A tryptophan on one of the target's helices is the landmark of this site, with acidic and polar side chains beside it and basic and hydrophobic ones nearby. The target is a DUF835 domain-containing protein from Thermococcus sp., possibly just one domain of it, and the binder is a nanobody.

Target sequence: MMSLRNRPRSSGRRVVDYRRLPSILKASAGNNLVISRRPPEELEKYGVDYIWVAKVPHPKAIPPSKLHVIEQEVWDRLQREGSNVILDATEYLMIENGVEPTLRFIGKLRDITILHGGEFYVTVSDGLEGRVLSVLRRIVE

Starting nanobody: QVQLQESGGGLVQPGGSLRLSCAASGSSISDYLLGWYRQPPGKQREWVATIFSGGSPGYADSVKGRFAISRDNAKNTVYLQMNDLKPEDTAVYYCNADNYQDDSWGQGTQVTVSS

Co-folded model of the target and the binder:
């Protein structure tokens, strides 16, 4: 349980359609850390730090089932330098880990990001169930 | 799934030290995020320290430099070394283990720092 639930956020959206990831990265000032299913070739074009959520061997890859390893990597990265964090793997993580564990994970990432002065964003697709989307918005926004 | 039991609390003078232990049973802790929380008298439970499965620690500002969290996966145990204790460290200390599928808490151990 994190004690950083106070949110000095404006009314701007933090849960956004996955197709807007390029726009988010262009509009965000400062450093960005992207946690994503997108291939490394695409992420490297944006010039961002990233964690690739994938089951294959790769220096930046972490399996979707290893939520605690992803959290550790985010923690370690933000200790070195503050950054915005964009989670672009929500539905994949939900399929692999279940809805509730993924929502808890998202809350922890948000809190870690805010602790280090960054903004936290989550992308979603049109297929996300409305009740789940409502809960997700309450966590993130 | 994981059962947690804290020990090592007690009465200590200001400036003293204590080491808390949290023994786990039922499952291995090696893939868990482990932490210590405390509840001071009349206050809400607050975060103290975290240790990740890879060994990275994190600390609340109020304890940084005085407390050290560690884990011993072979003994299925997490520790909190508390040095330079102050009256404001008086609280019930709780151990936590979280793997996102299961979030387990111990029953707590009392630490009292008083002259």
């Amino acid at each position: 349980m994190m004690s950083l639930r106070n949110r000095p956020r404006s009314s701007g959206r933090r849960v956004v359609d996955y197709r807007r990831l390029p726009s988010i990265l262009k509009a965000s000032a400062g450093n960005n850390l992207v946690i994503s299913r997108r291939p490394p070739e695409e992420l490297e074009k944006y010039g961002v730090d990233y964690i690739w959520v994938a089951k294959v061997p790769h220096p930046k890859a972490i399996p979707p089932s290893k939520l605690h390893v992803i959290e550790q990597e985010v923690w370690d990265r933000l200790q070195r330098e503050g950054s915005n964090v964009i989670l672009d793997a929500t539905e994949y993580l939900m399929i692999e880990n279940g809805v509730e564990p993924t929502l808890r994970f998202i809350g922890k990432l948000r809190d870690i990001t805010i602790l280090h002065g960054g903004e936290f964003y989550v992308t979603v697709s049109d297929g996300l169930e409305g009740r789940v989307l409502s809960v997700l918005r309450r966590i993130v926004e | 799934q994981v059962q947690l039991q804290e020990s090592g609390g007690g009465l200590v003078q200001p400036g003293g030290s204590l080491r808390l232990s949290c023994a786990a049973s039922g499952s291995s802790i090696s893939d868990y995020l482990l932490g210590w929380y405390r509840q001071p008298p009349g206050k809400q439970r607050e975060w103290v320290a975290t240790i990740f499965s890879g060994g990275s620690p994190g600390y609340a500002d109020s304890v940084k430099g005085r407390f050290a969290i560690s884990r011993d996966n072979a003994k299925n145990t997490v520790y909190l070394q508390m040095n330079d204790l102050k009256p404001e460290d008086t609280a019930v200390y709780y151990c936590n283990a979280d793997n996102y599928q299961d979030d387990s808490w111990g029953q707590g151990t009392q630490v009292t720092v008083s002259s």

Every structure here is a model, and each substitution's effect on binding is judged by a computed score, not by experiment. Numbering runs sequentially along each chain, without an antibody scheme.

In the starting CDR2, F52 rests against that tryptophan, W75, and the target's E71 and Q72. The binder's G54 backbone hydrogen-bonds to target Q72, and its S56 to target D76. In CDR3, D98 forms a salt bridge with target K108, Y100 nestles among target L67, H68, R104, F105 and K108, and Q101 reaches target N97 and P101.

## Candidate 1: S56N+Y100I

S56N+Y100I ranks worse than the starting design, and the model cannot place it confidently. Besides its packing, Y100 hydrogen-bonds to target E71 and, through its backbone, to target R104. Isoleucine has no ring or hydroxyl, while asparagine changes the reach of the group facing target D76. Either could be responsible.

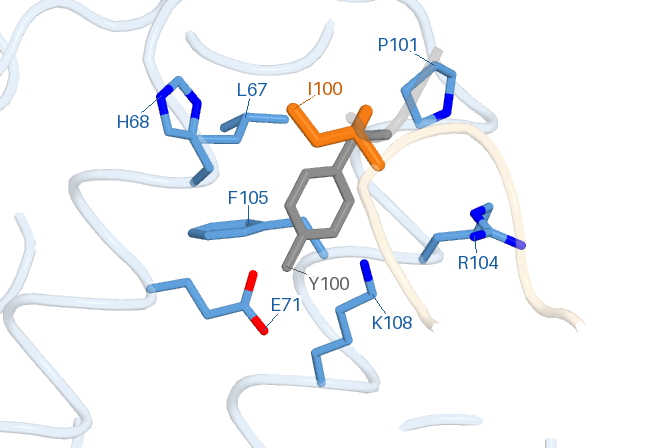
Y100I, with the old side chain gray, the new one orange, and target residues including L67, E71, R104 and F105 blue. Throughout, dashed lines are the polar contacts of just the one model drawn; the discussion ignores those that don't recur across predictions.

## Candidate 2: S56A

S56A is also predicted to bind worse than the start, with no reliable pose. Alanine simply removes the serine hydroxyl, which suggests that the hydrogen bond to target D76 helps hold CDR2 in place.

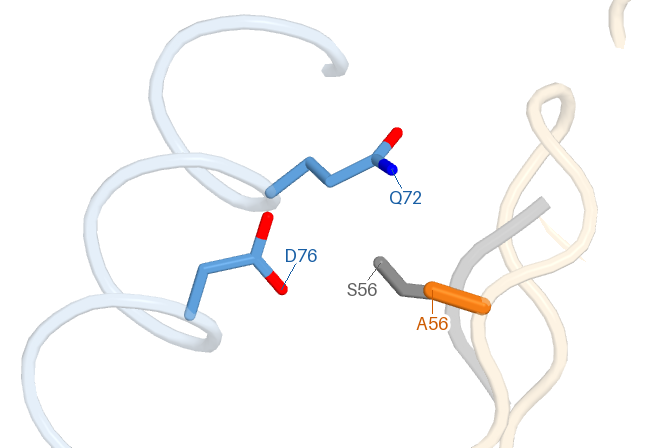
S56A beside target Q72 and D76.

## Candidate 3: G54P

G54P is inferior to the start by the score, and its placement is uncertain. Glycine makes a backbone hydrogen bond to target Q72. Proline restricts the backbone and lacks an amide hydrogen, so it may distort this part of the loop.

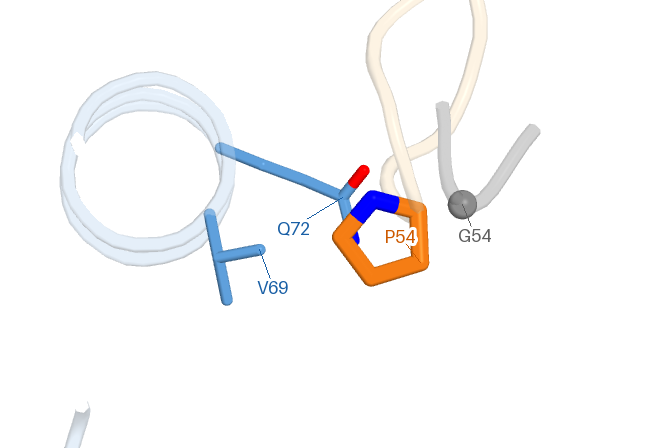
G54P laid onto the earlier pose, near target V69 and Q72.

## Candidate 4: L33W

With L33W, the nanobody ranks worse than the start and has no dependable pose. This CDR1 leucine only grazes target E71 and K108. A large indole may be hard to accommodate beside those charged side chains.

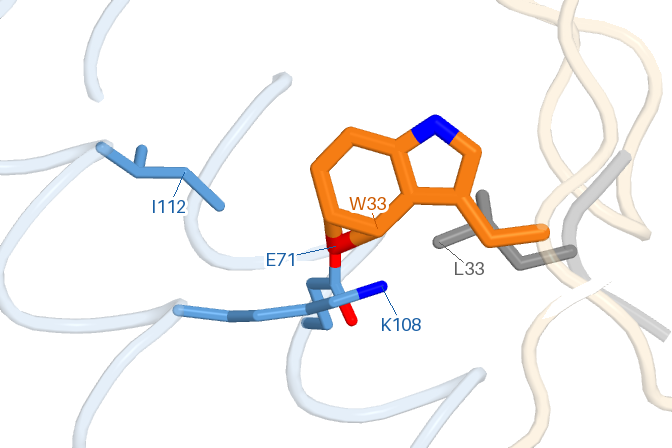
L33W near target E71, K108 and I112.

## Candidate 5: L33W+F52N+D98F

L33W+F52N+D98F is predicted to bind worse than the start, again without a trustworthy pose. It gives up the ring against target W75 and the charge paired with target K108. Since L33W is unfavorable alone, little can be concluded about the other substitutions.

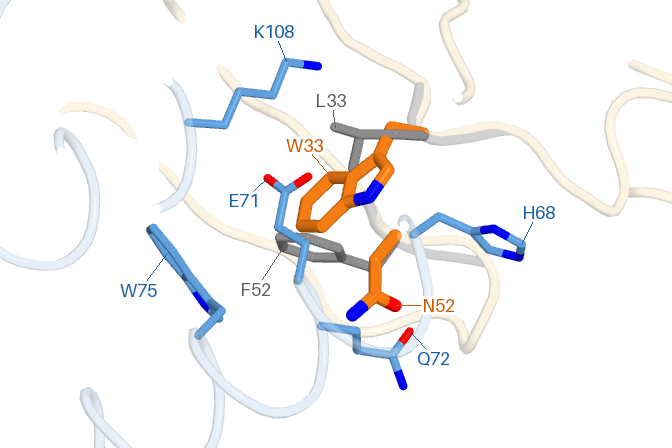
F52N and L33W laid onto the earlier pose, near target E71, Q72, W75 and K108.

## Candidate 6: P57T+Y100H

P57T+Y100H ranks far better than the start and becomes the best design so far. In CDR2, T57 only brushes target W75, as proline did. H100 keeps the hydrogen bonds to target E71 and R104 and packs against target L67, P101 and F105, giving up packing on H68, R104 and K108.

Elsewhere, binder W47 meets target L115, F52 reaches target I112, and the G55 backbone bonds to target Q72. Removing proline may let CDR2 settle differently, but this candidate cannot separate the two substitutions.

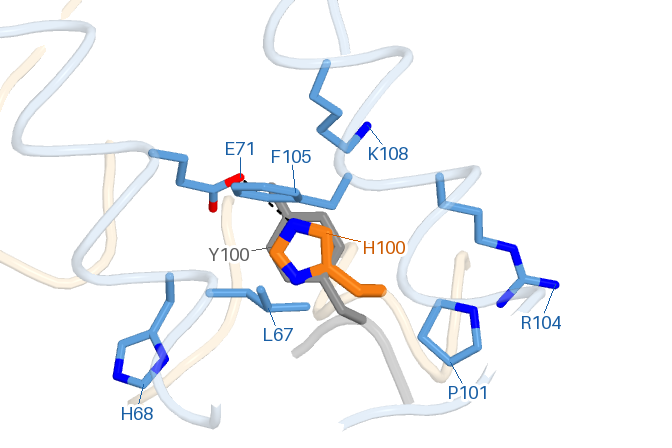
Y100H among target L67, E71, P101, R104 and F105.

## Candidate 7: G54Y+T57G+D102Y

G54Y+T57G+D102Y ranks far worse than the best design so far and yields no convincing pose. Tyrosine may crowd the backbone contact between G54 and target Q72, while glycine at 57 could loosen the loop. In CDR3, D102 had only skimmed target R104. No single cause can be identified.

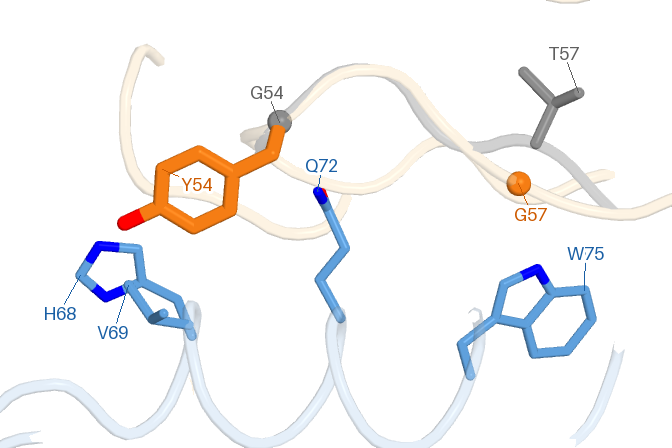
G54Y and T57G laid onto the earlier pose, near target H68, Q72 and W75.

## Candidate 8: L33T

L33T is superior to candidate 6 by the score and is carried forward. Leucine had been packing against target K108, whereas threonine hydrogen-bonds to target E71. Although binder F52 loses its contact with target I112, a small polar side chain appears to suit this charged spot better than leucine or tryptophan.

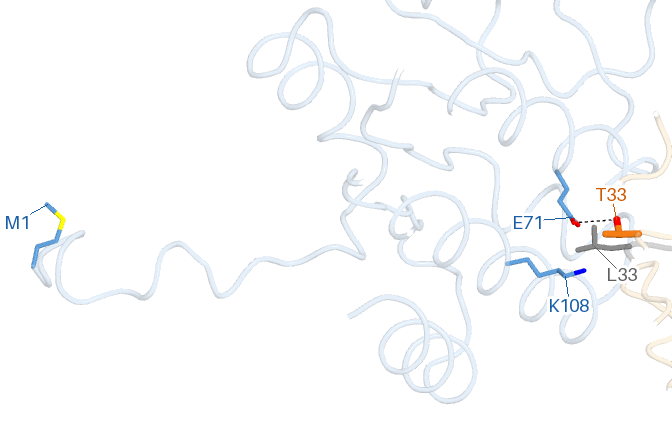
L33T with target M1, E71 and K108.

## Candidate 9: F52H

F52H is predicted to bind far worse than candidate 8. Histidine still lies against target E71, Q72 and W75, and even adds a hydrogen bond to E71, so the contacts do not explain the drop. Perhaps the larger, nonpolar phenyl ring covers this surface better.

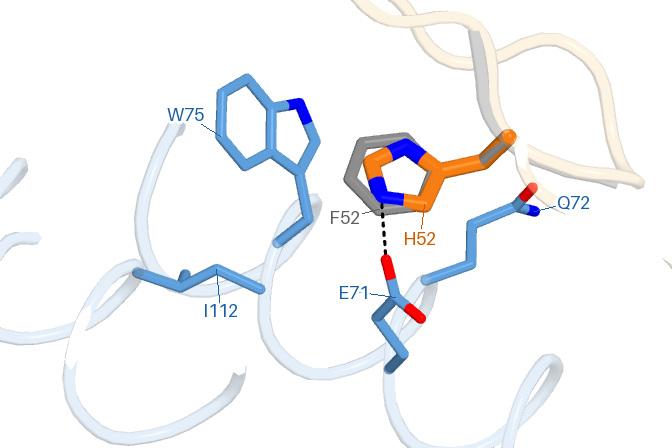
F52H against target E71, Q72 and W75.

## Candidate 10: H100V

H100V ranks far worse than the best design so far. Valine retains the packing on target L67 and F105 and the backbone bond to target R104, but cannot hydrogen-bond to target E71. The position seems to need a ring with a polar group, beyond hydrophobic contact alone.

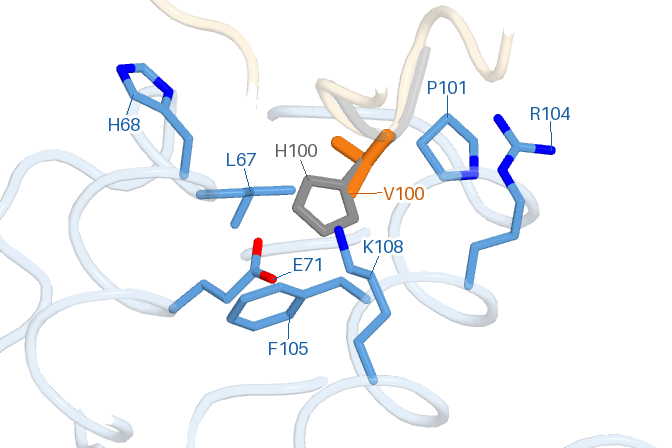
H100V among target L67, E71, R104 and F105.

## Candidate 11: T57P

Restoring proline with T57P gives a candidate far inferior to candidate 8 by the score. Both residues make a backbone hydrogen bond to target W75, so the explanation may lie in proline's restriction of the loop. This isolated reversal suggests that P57T contributed to the gain in candidate 6.

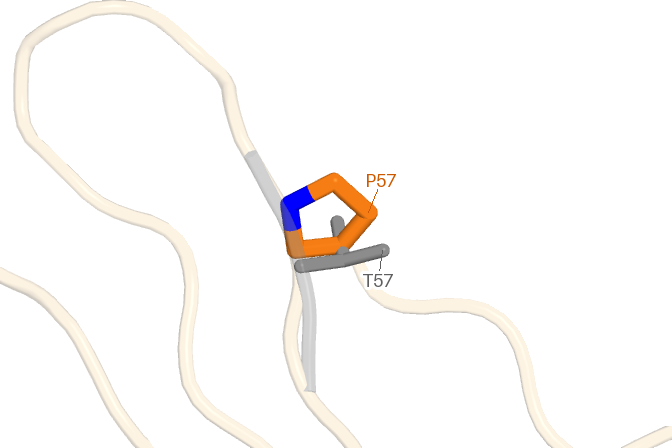
T57P, with no target residue close enough to be drawn.

## Candidate 12: D31E+T57I+H100Y

D31E+T57I+H100Y is predicted to bind better than candidate 8 and takes over as the best design so far. In CDR1, D31 merely packed against target H68. The longer glutamate forms a salt bridge with target K66 and bonds to H68 through both side chain and backbone. I57 makes only glancing contact with target W75, without threonine's backbone bond.

Y100 keeps the hydrogen bond to target E71 and packs more broadly than histidine, adding H68, E71, R104 and K108, though the backbone bond to R104 goes. Binder D98 and D103 gain salt bridges to target R104, while W47 leaves target L115 and Q101 leaves target P101. Better charge pairing is a plausible reason, but the credit belongs to the set.

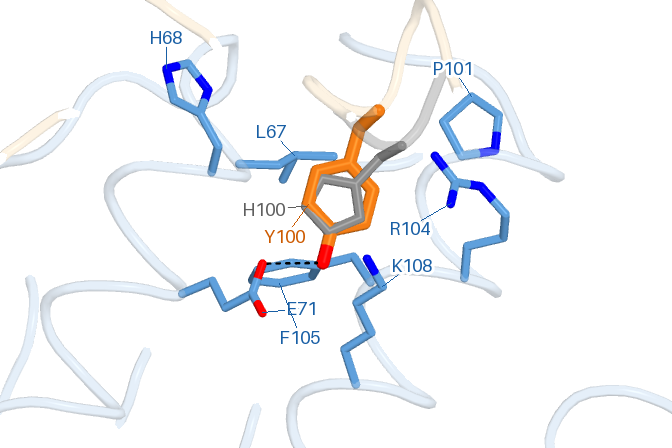
H100Y among target L67, H68, E71, R104, F105 and K108.

## Candidate 13: F52E+G54R+Y100H

F52E+G54R+Y100H ranks far worse than candidate 12, with no credible pose. Glutamate replaces the phenyl ring with a negative charge beside target E71, and arginine adds bulk where glycine approaches target Q72. Histidine has served at binder position 100 before, making the CDR2 changes the likelier causes.

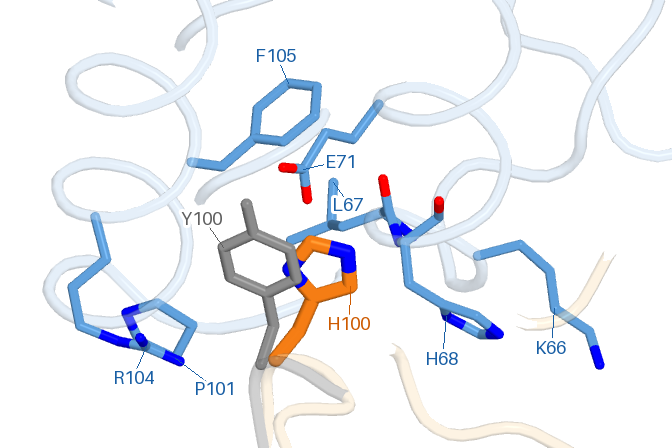
Y100H laid onto the earlier pose, near target L67, H68, E71, R104 and F105.

## Candidate 14: I57V+G58R

I57V+G58R is inferior by the score to the best design so far. V57 loses isoleucine's faint contact with target W75. R58 does much more than glycine, packing on target W75 and Q79, bonding to the W75 backbone and forming a salt bridge with D76. The binder's S53 backbone also bonds to target Q72.

However, binder D103 loses its packing and salt bridge with target R104. Gains at one edge may come at the expense of the other.

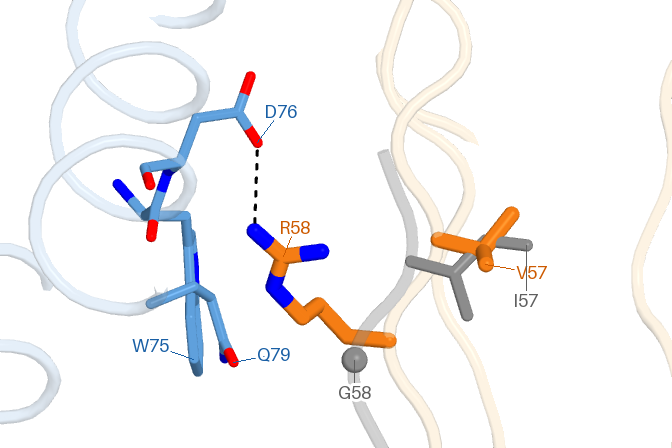
G58R and I57V beside target W75, D76 and Q79.

## Candidate 15: E31D+T33Y+D102Q

E31D+T33Y+D102Q is predicted to bind far worse than candidate 12 and cannot be positioned reliably. Aspartate shortens the side chain that reaches target K66. Tyrosine, like tryptophan earlier, adds bulk at 33, where threonine now only brushes target H68. Binder D102 has no consistent contact to lose, so the CDR1 changes are the more obvious suspects.

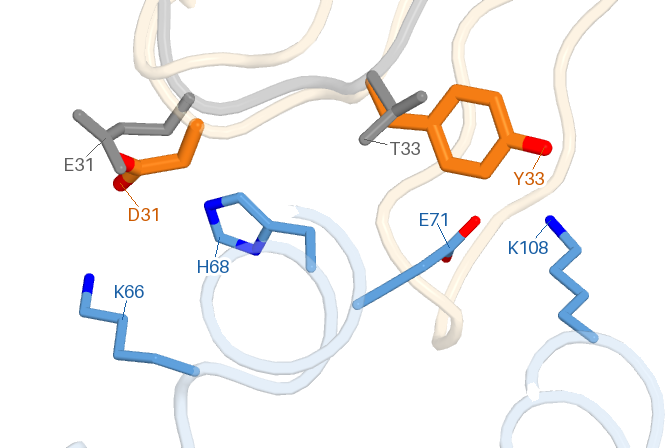
E31D and T33Y near target K66, H68, E71 and K108.

## Candidate 16: G55L+S56V+Y100F

G55L+S56V+Y100F ranks far worse than the best design so far, and its pose is unresolved. It removes the hydroxyls through which S56 bonds to target D76 and Y100 to target E71. Leucine also adds bulk where G55 skims target Q72. The result fits a need for those polar groups without isolating either.

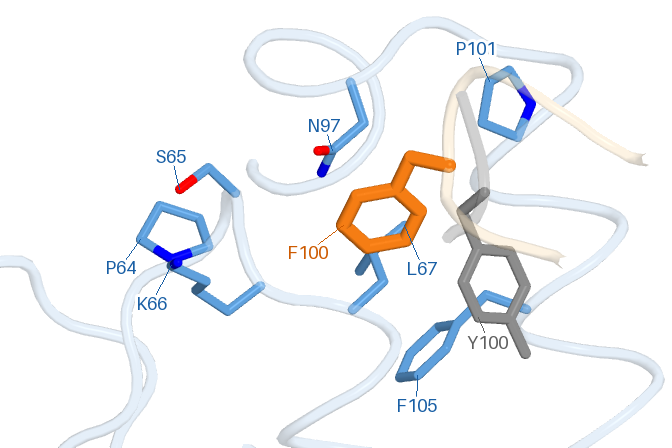
Y100F laid onto the earlier pose, near target K66, L67, N97, P101 and F105.

## Candidate 17: N99H

N99H is far inferior to candidate 12 by the score. This CDR3 residue only trades a light touch on target H68 for one on R104, but other contacts shift. Binder D98 loses its salt bridge to R104, Y100 stops packing on it, and E31 loses its backbone bond to H68. New contacts from binder E31, G55 and D98 apparently do not compensate. Asparagine may help position the loop.

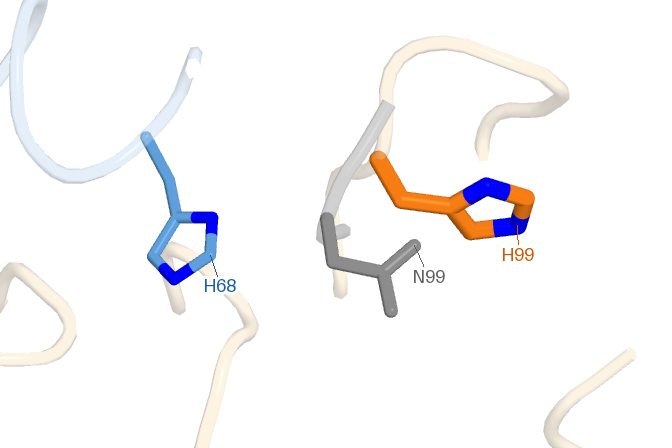
N99H beside target H68.

## Candidate 18: F52D+G54N+I57Y

F52D+G54N+I57Y is predicted to bind far worse than candidate 12, with no secure placement. Aspartate removes the ring against target W75 and brings like charge near target E71. Asparagine replaces the glycine at target Q72, and tyrosine enlarges a side chain that hardly meets W75. Their effects cannot be separated.

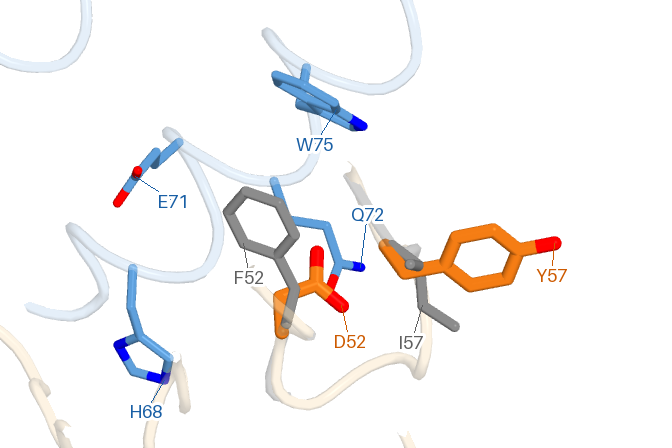
F52D and I57Y laid onto the earlier pose, near target H68, E71, Q72 and W75.

## The resulting design

Candidate 12 is the best overall. It differs from the start by D31E+L33T+P57I, ranks far better, and has a confidently predicted interface.

Final nanobody: QVQLQESGGGLVQPGGSLRLSCAASGSSISEYTLGWYRQPPGKQREWVATIFSGGSIGYADSVKGRFAISRDNAKNTVYLQMNDLKPEDTAVYYCNADNYQDDSWGQGTQVTVSS

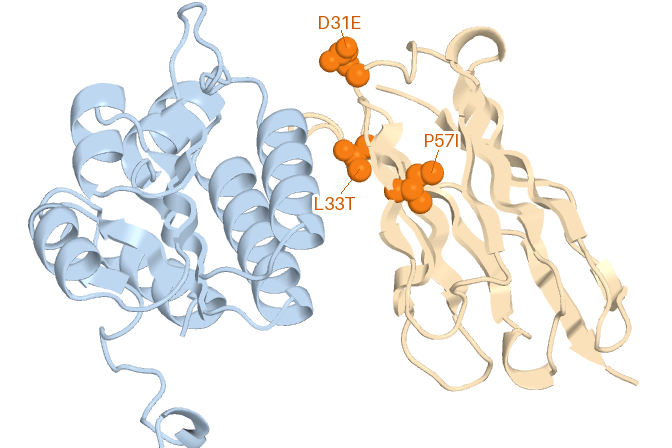
The final complex, with the target pale blue, the binder pale orange, and side chains that differ from the start as orange spheres.

## What this target wants

In the binder's CDR2, the predictions favor phenylalanine at 52 against target W75, glycine at 54 beside target Q72, and serine at 56 for target D76. In CDR3, they favor a polar ring at 100, tyrosine or histidine, that packs on target L67 and F105 while hydrogen-bonding to E71. Asparagine at 99 seems to support that loop, and glutamine at 101 bonds to the backbone of target N97.

Acidic binder residues complement the target's basic ones: E31 pairs with K66, D98 with R104 and K108, and D103 with R104, though none is tested alone. At binder position 33, the predictions favor a small polar residue.

They disfavor proline at binder positions 54 and 57, large rings at 33, polar replacements at 52, and losing the hydrogen-bonding group at 56 or 100. An added contact is no guarantee of a better prediction, especially if the interactions with target R104 are lost along the way.